# Side-chain replacements in a nanobody designed against an ArpU family regulator

The target is an ArpU family transcriptional regulator.

Target sequence: MVLDEIETARRAYYFLKSYKSLHTLAERKNERGAFKDKAVELVTEIEAYRDNLDEVKREIFANLFTKKPKETKKLCDLYKVLCVDKIEYRHLKTEILLDFAKSYRKGALLVYKT

Starting nanobody, numbered sequentially along the chain: EVQLVESGGGLVKPGGSLRLSCAASGRYFRFYSMAWFRQAPGKEREFVSAITRDGSTKYADSVKGRFTISRDNAKNSLYLQMNSLRAEDTAVYYCAALLRITYIDDPVFYTYWGQGTLVTVSS

This is the structural model for those sequences.
């Protein structure tokens, strides 16, 4: 079995893009139910992964997935703040996505080539 | 892409010292936590020491006070100074790179590995 890194990174990316909707559901007051409980669980898991990252990678992760839209930085500003160039950013983004996919629920997001 | 090459291994008497080096290729070394692992014949690979990208260190209990890990991001290099060497330190020593700053003693999470350098401690 050979890992499909492109499709694995894409799957992780789209899963992580759901964070904002999950976080909104998890924060609803006076609501109980299986959907809210699941949202709290998923948000907790995503935030736990983020906290395993050092400052540079945590900022990249947060800017992509967990920051509110008003708090997100444009890439040119992010590069300056983090002292990285475009090539380094793309490498780190891909590495973060693959690392998340390997870590999340013992590889539930991994995609293999046939 | 990160390729790792170890050097500095050899034969040394008990109580002696060696300095291992690991050279990283490419432009990404500064973003990784780095570690040394070792494997003695017939045994499982074991954690020796790690240093995070910002310089925080961890040591296996068996090497504390005797081994010192360091890194030089300008030279894309990782080092292990080994003092007061013992026969049980005999092993192939591996350099490895990890994206995260947690689980730094767990080899499962390490993405890149060198080919190893042999250290023999013998009378």

All structures and effects on binding here are computed estimates, and none has been tested experimentally.

## Arg100 to Asp

Changing the nanobody's Arg100 to Asp, in CDR3, is predicted to be severely damaging. The arginine forms a salt bridge with target Asp99 and a hydrogen bond to target Ser103, whereas the variant cannot be placed reliably. Setting one carboxylate opposite another probably turns attraction into repulsion.

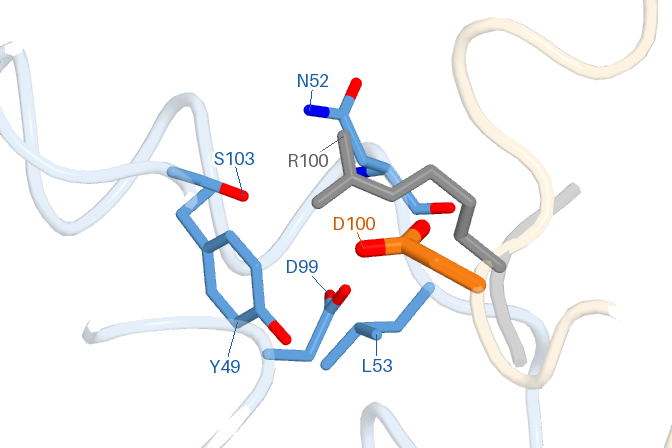
Arg100 (gray) to Asp (orange), overlaid on the parent's pose, with target residues in blue, including Asp99 and Ser103. Dashes in these pictures mark polar contacts in a single prediction; some don't hold up in repeat predictions, and the text doesn't count them.

## Phe31 to Leu

In CDR1, Phe31 to Leu is predicted to be highly damaging. The ring rests against target Val84, Glu88 and Leu92, while the backbone hydrogen-bonds to target Lys57. With leucine, no convincing complex emerges. Hydrophobicity alone seems insufficient on this patch, which may need a broad, flat ring to cover it.

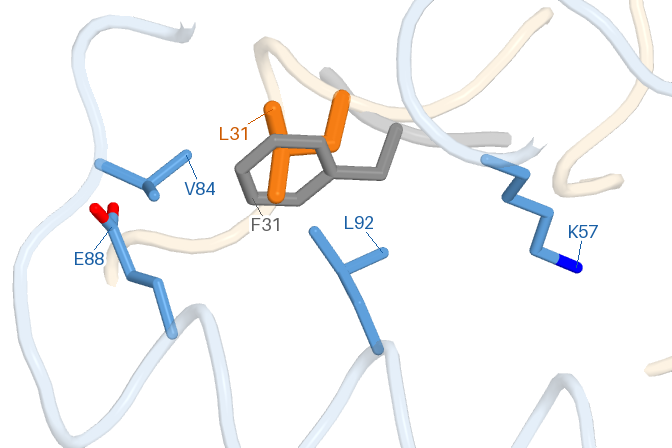
Phe31 to Leu beside target Lys57, Val84, Glu88 and Leu92.

## Leu99 to Arg

The prediction for Leu99 to Arg in CDR3 is strongly damaging. Leucine nestles among target Lys57, Glu95, Ile96 and Asp99, and the arginine design has no dependable binding geometry. Despite the acids nearby, a long cation probably fits poorly against Ile96 and may be repelled by Lys57.

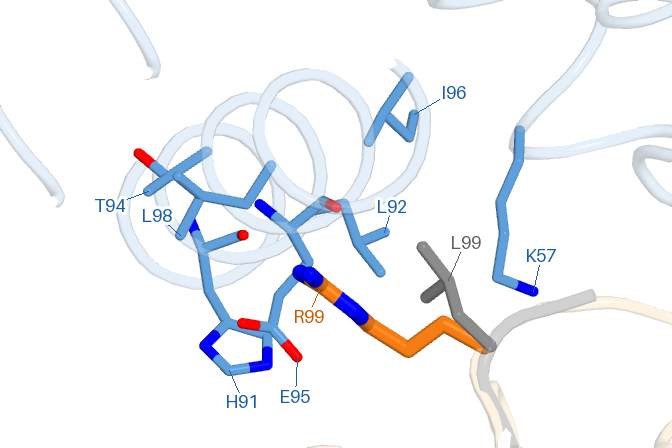
Leu99 to Arg on the parent's pose, near target Lys57, Glu95 and Ile96.

## Ile101 to Gly

Ile101 to Gly, also in CDR3, is expected to be very damaging. Isoleucine lies against target Leu53 and Asp54, and without it the nanobody's placement becomes uncertain. Glycine offers no side chain to bury and may also loosen the loop.

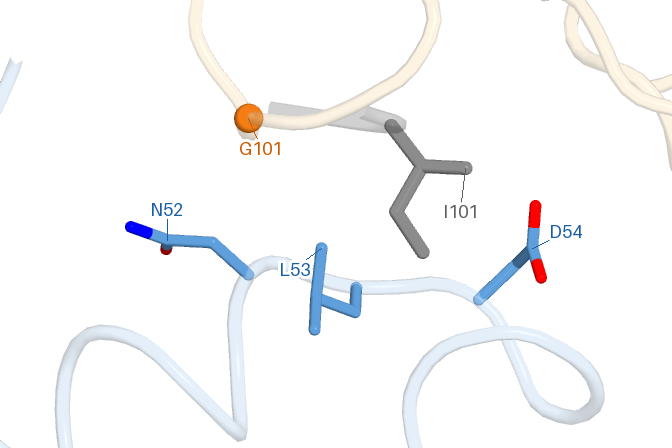
Ile101 to Gly on the parent's pose, with target Asn52, Leu53 and Asp54.

## Tyr28 to Ala

Trimming CDR1's Tyr28 to Ala is predicted to be severely damaging. The tyrosine covers Glu88 and His91 on a target helix, while the alanine design finds no well-defined pose. A methyl group is presumably too short to reach that surface.

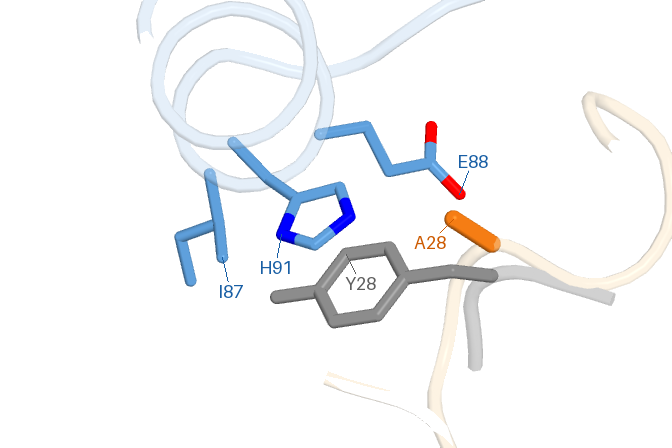
Tyr28 to Ala on the parent's pose, facing target Ile87, Glu88 and His91.

## Tyr103 to Asn

Tyr103 to Asn in CDR3 is predicted to be advantageous, and this design becomes the parent. Tyrosine only grazes target Asn52, and asparagine makes no persistent contact, so the contacts do not explain the gain. A small polar group may simply suit the rim better than a large, underused ring.

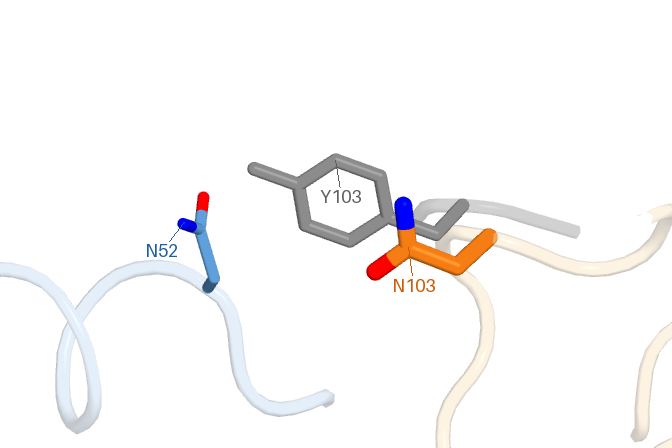
Tyr103 to Asn near target Asn52.

## Val108 to Glu

Modeling finds Val108 to Glu in CDR3 advantageous, and it is carried forward with Asn103. Neither residue holds a steady contact with the target in this comparison. Any benefit is probably indirect, perhaps from putting a well-solvated side chain where a hydrophobic one was.

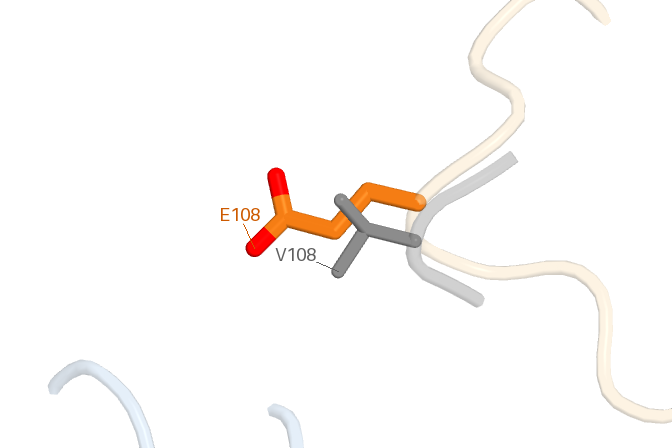
Val108 to Glu, with no target residue close enough to draw.

## Tyr28 to Ile

On this parent, Tyr28 to Ile is predicted to be strongly damaging. Isoleucine still meets target Glu88 and His91, but its CDR1 neighbors suffer: Arg27 loses its salt bridge to target Glu88, and Tyr32 its hydrogen bond to target His91. The branched side chain may seat the loop differently from a flat ring. New packing between nanobody Phe31 and target Val56 does not compensate.

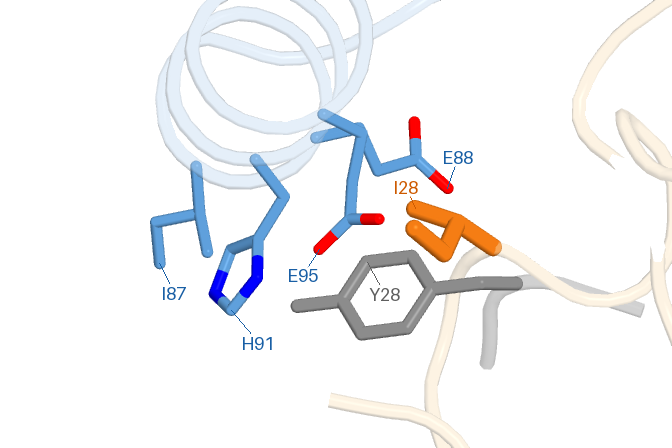
Tyr28 to Ile with target Ile87, Glu88, His91 and Glu95.

## Tyr32 to Lys

A very damaging effect is predicted for Tyr32 to Lys in CDR1. Tyrosine hydrogen-bonds to target His91 and Glu95, and the lysine design yields no trustworthy complex. Lysine could in principle pair with the glutamate, but the site appears to prefer a rigidly held hydroxyl that can both donate and accept.

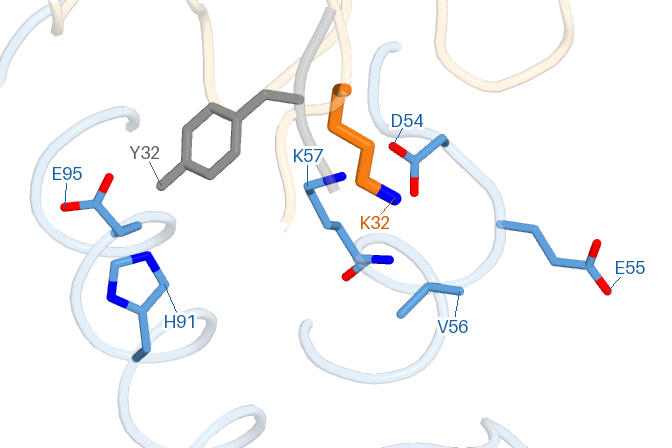
Tyr32 to Lys on the parent's pose, near target Lys57, His91 and Glu95.

## Tyr112 to Gln

At the end of CDR3, Tyr112 to Gln is modeled as highly damaging. Tyrosine both leans on target Glu95 and hydrogen-bonds to it, while glutamine scarcely reaches it. Nanobody Leu99 also loses its packing against target Asp99, suggesting that the ring helps support the surrounding interface.

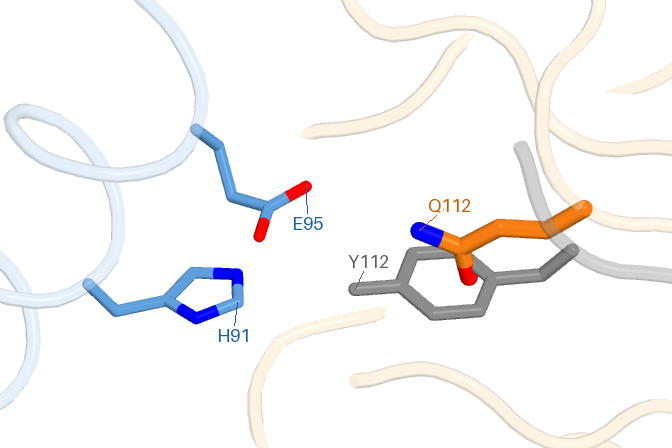
Tyr112 to Gln beside target His91 and Glu95.

## Arg53 to Thr

Arg53 to Thr in CDR2 is predicted to be strongly advantageous, and it joins Asn103 and Glu108 in the parent. Arginine contacts target Asp54 through packing and a salt bridge, but it also brings positive charge close to target Lys57. Threonine engages Asp54 by a hydrogen bond without that conflict.

CDR3 gains contacts too. Arg100 now rests against target Asn52, while Ile101 forms a backbone-to-backbone hydrogen bond with that residue and recovers its packing against target Leu53. Relieving repulsion and bulk plausibly lets the neighboring loop settle closer, outweighing the lost salt bridge.

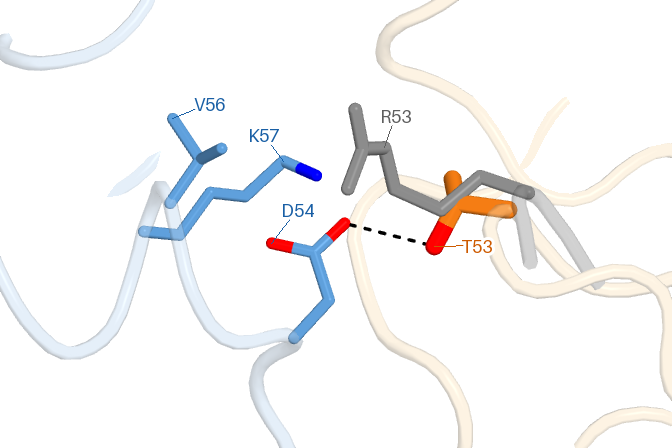
Arg53 to Thr with target Asp54, Val56 and Lys57.

## Asn103 to Gln

Lengthening CDR3's Asn103 to Gln is predicted to be tolerated, with essentially no change, so the parent keeps asparagine. In this background either amide merely brushes target Asn52, which fits a peripheral position with room for an extra methylene.

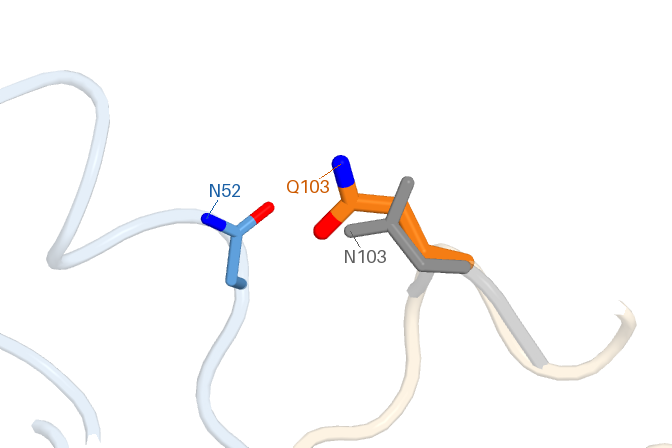
Asn103 to Gln near target Asn52.

## Ile101 to Phe

The CDR3 replacement Ile101 to Phe is expected to be severely damaging. Phenylalanine retains the backbone hydrogen bond to target Asn52 and the packing against Leu53 and Asp54, so the contacts leave the loss unexplained. Taken with the glycine design, it suggests a site sensitive to both too much bulk and too little.

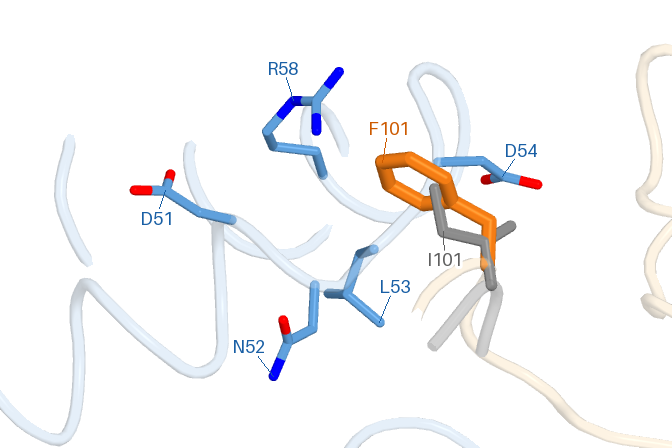
Ile101 to Phe beside target Asn52, Leu53 and Asp54.

## Tyr28 to Ile with Thr53 present

With Thr53 in the parent, Tyr28 to Ile is predicted to be damaging, though less so than before. Isoleucine stays against target His91 but gives up Glu88, and nanobody Arg27 loses its packing on that glutamate as well. In both backgrounds, the tyrosine seems to help position its CDR1 neighbors.

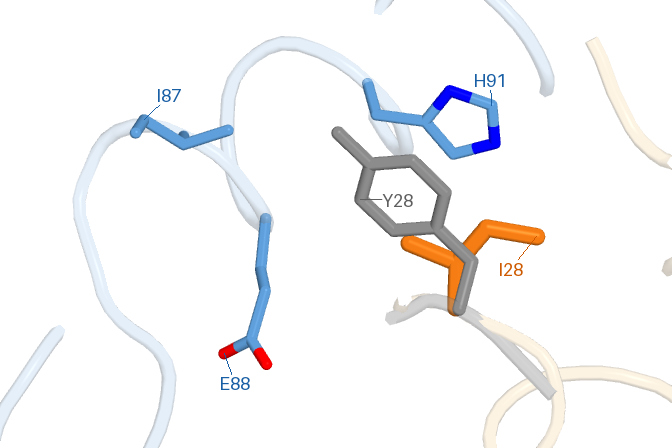
Tyr28 to Ile with target Ile87, Glu88 and His91.

## Glu108 to Arg

Reversing a CDR3 charge with Glu108 to Arg is predicted to be tolerated but brings no gain, so glutamate stays. In this parent its backbone hydrogen-bonds to target Lys102, whereas arginine has no lasting contact. Neither that bond nor the sign of the charge appears important, which points to polarity as the earlier advantage over valine.

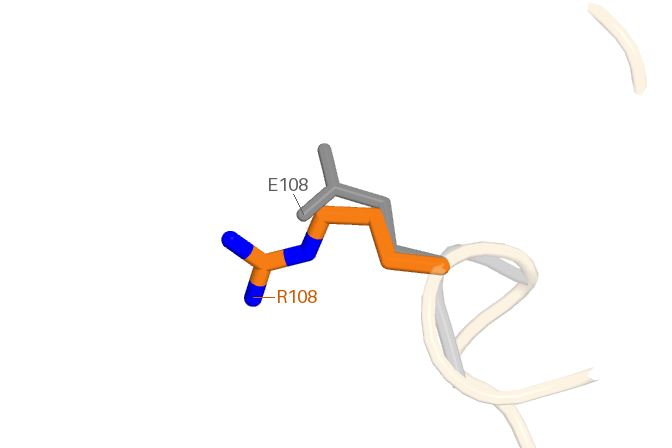
Glu108 to Arg, with no target residue near enough to show.

## Arg100 to Ser

Shortening Arg100 to Ser in CDR3 is predicted to be damaging. Arginine lies against target Asn52, pairs with Asp99 and hydrogen-bonds to Ser103, while serine only skims Asp99. Nanobody Ile101 and Thr102 also lose their hydrogen bonds to target Asn52. Since a neutral replacement costs something too, arginine's reach and positive charge probably both contribute.

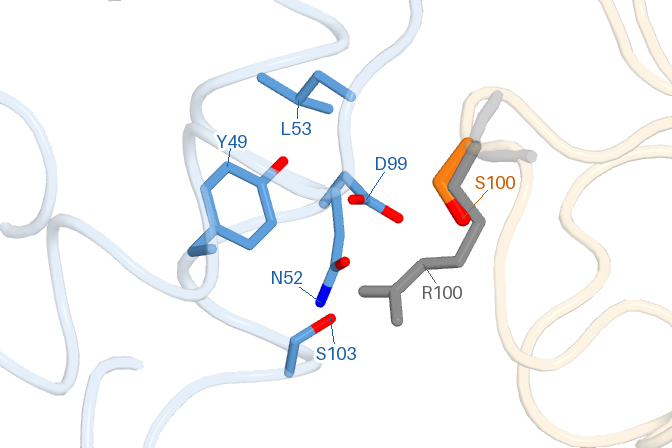
Arg100 to Ser near target Asn52, Asp99 and Ser103.

## The overall best design and what the target favors

The top-ranked design carries Arg53 to Thr, Tyr103 to Asn and Val108 to Glu. Together they are predicted to be strongly advantageous over the start, with a confidently modeled interface.

Final sequence: EVQLVESGGGLVKPGGSLRLSCAASGRYFRFYSMAWFRQAPGKEREFVSAITTDGSTKYADSVKGRFTISRDNAKNSLYLQMNSLRAEDTAVYYCAALLRITNIDDPEFYTYWGQGTLVTVSS

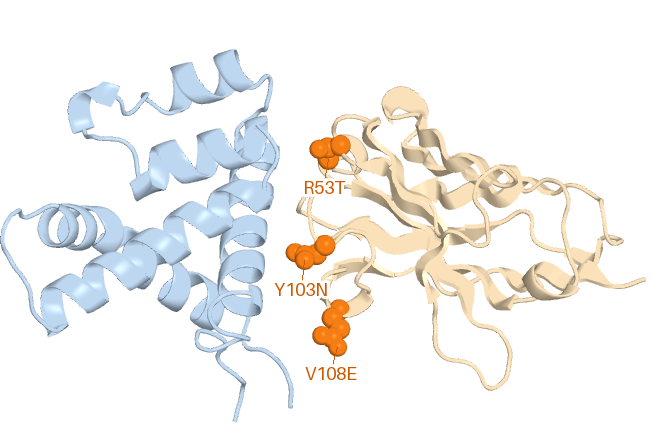
The final complex, with the target pale blue, the nanobody pale orange, and its Thr53, Asn103 and Glu108 side chains as orange spheres.

Along the target helix bearing Glu88, His91, Leu92 and Glu95, the predictions favor aromatic nanobody residues: Tyr28 and Phe31 for packing, and Tyr32 and Tyr112 for hydrogen bonding. Nanobody Arg27 and Arg30 add modeled salt bridges to target Glu88, although neither is varied here.

In CDR3, they favor medium-sized aliphatic side chains at 99 and 101, with arginine at 100 reaching target Asp99 and Ser103. At nanobody position 53, a small neutral hydrogen-bonding residue suits target Asp54 and the nearby Lys57. Peripheral positions 103 and 108 do better with polar residues and allow some choice among them.

The predictions argue against removing the interface rings, making nanobody position 101 much smaller or larger, placing an acid opposite target Asp99, or bringing positive charge close to target Lys57.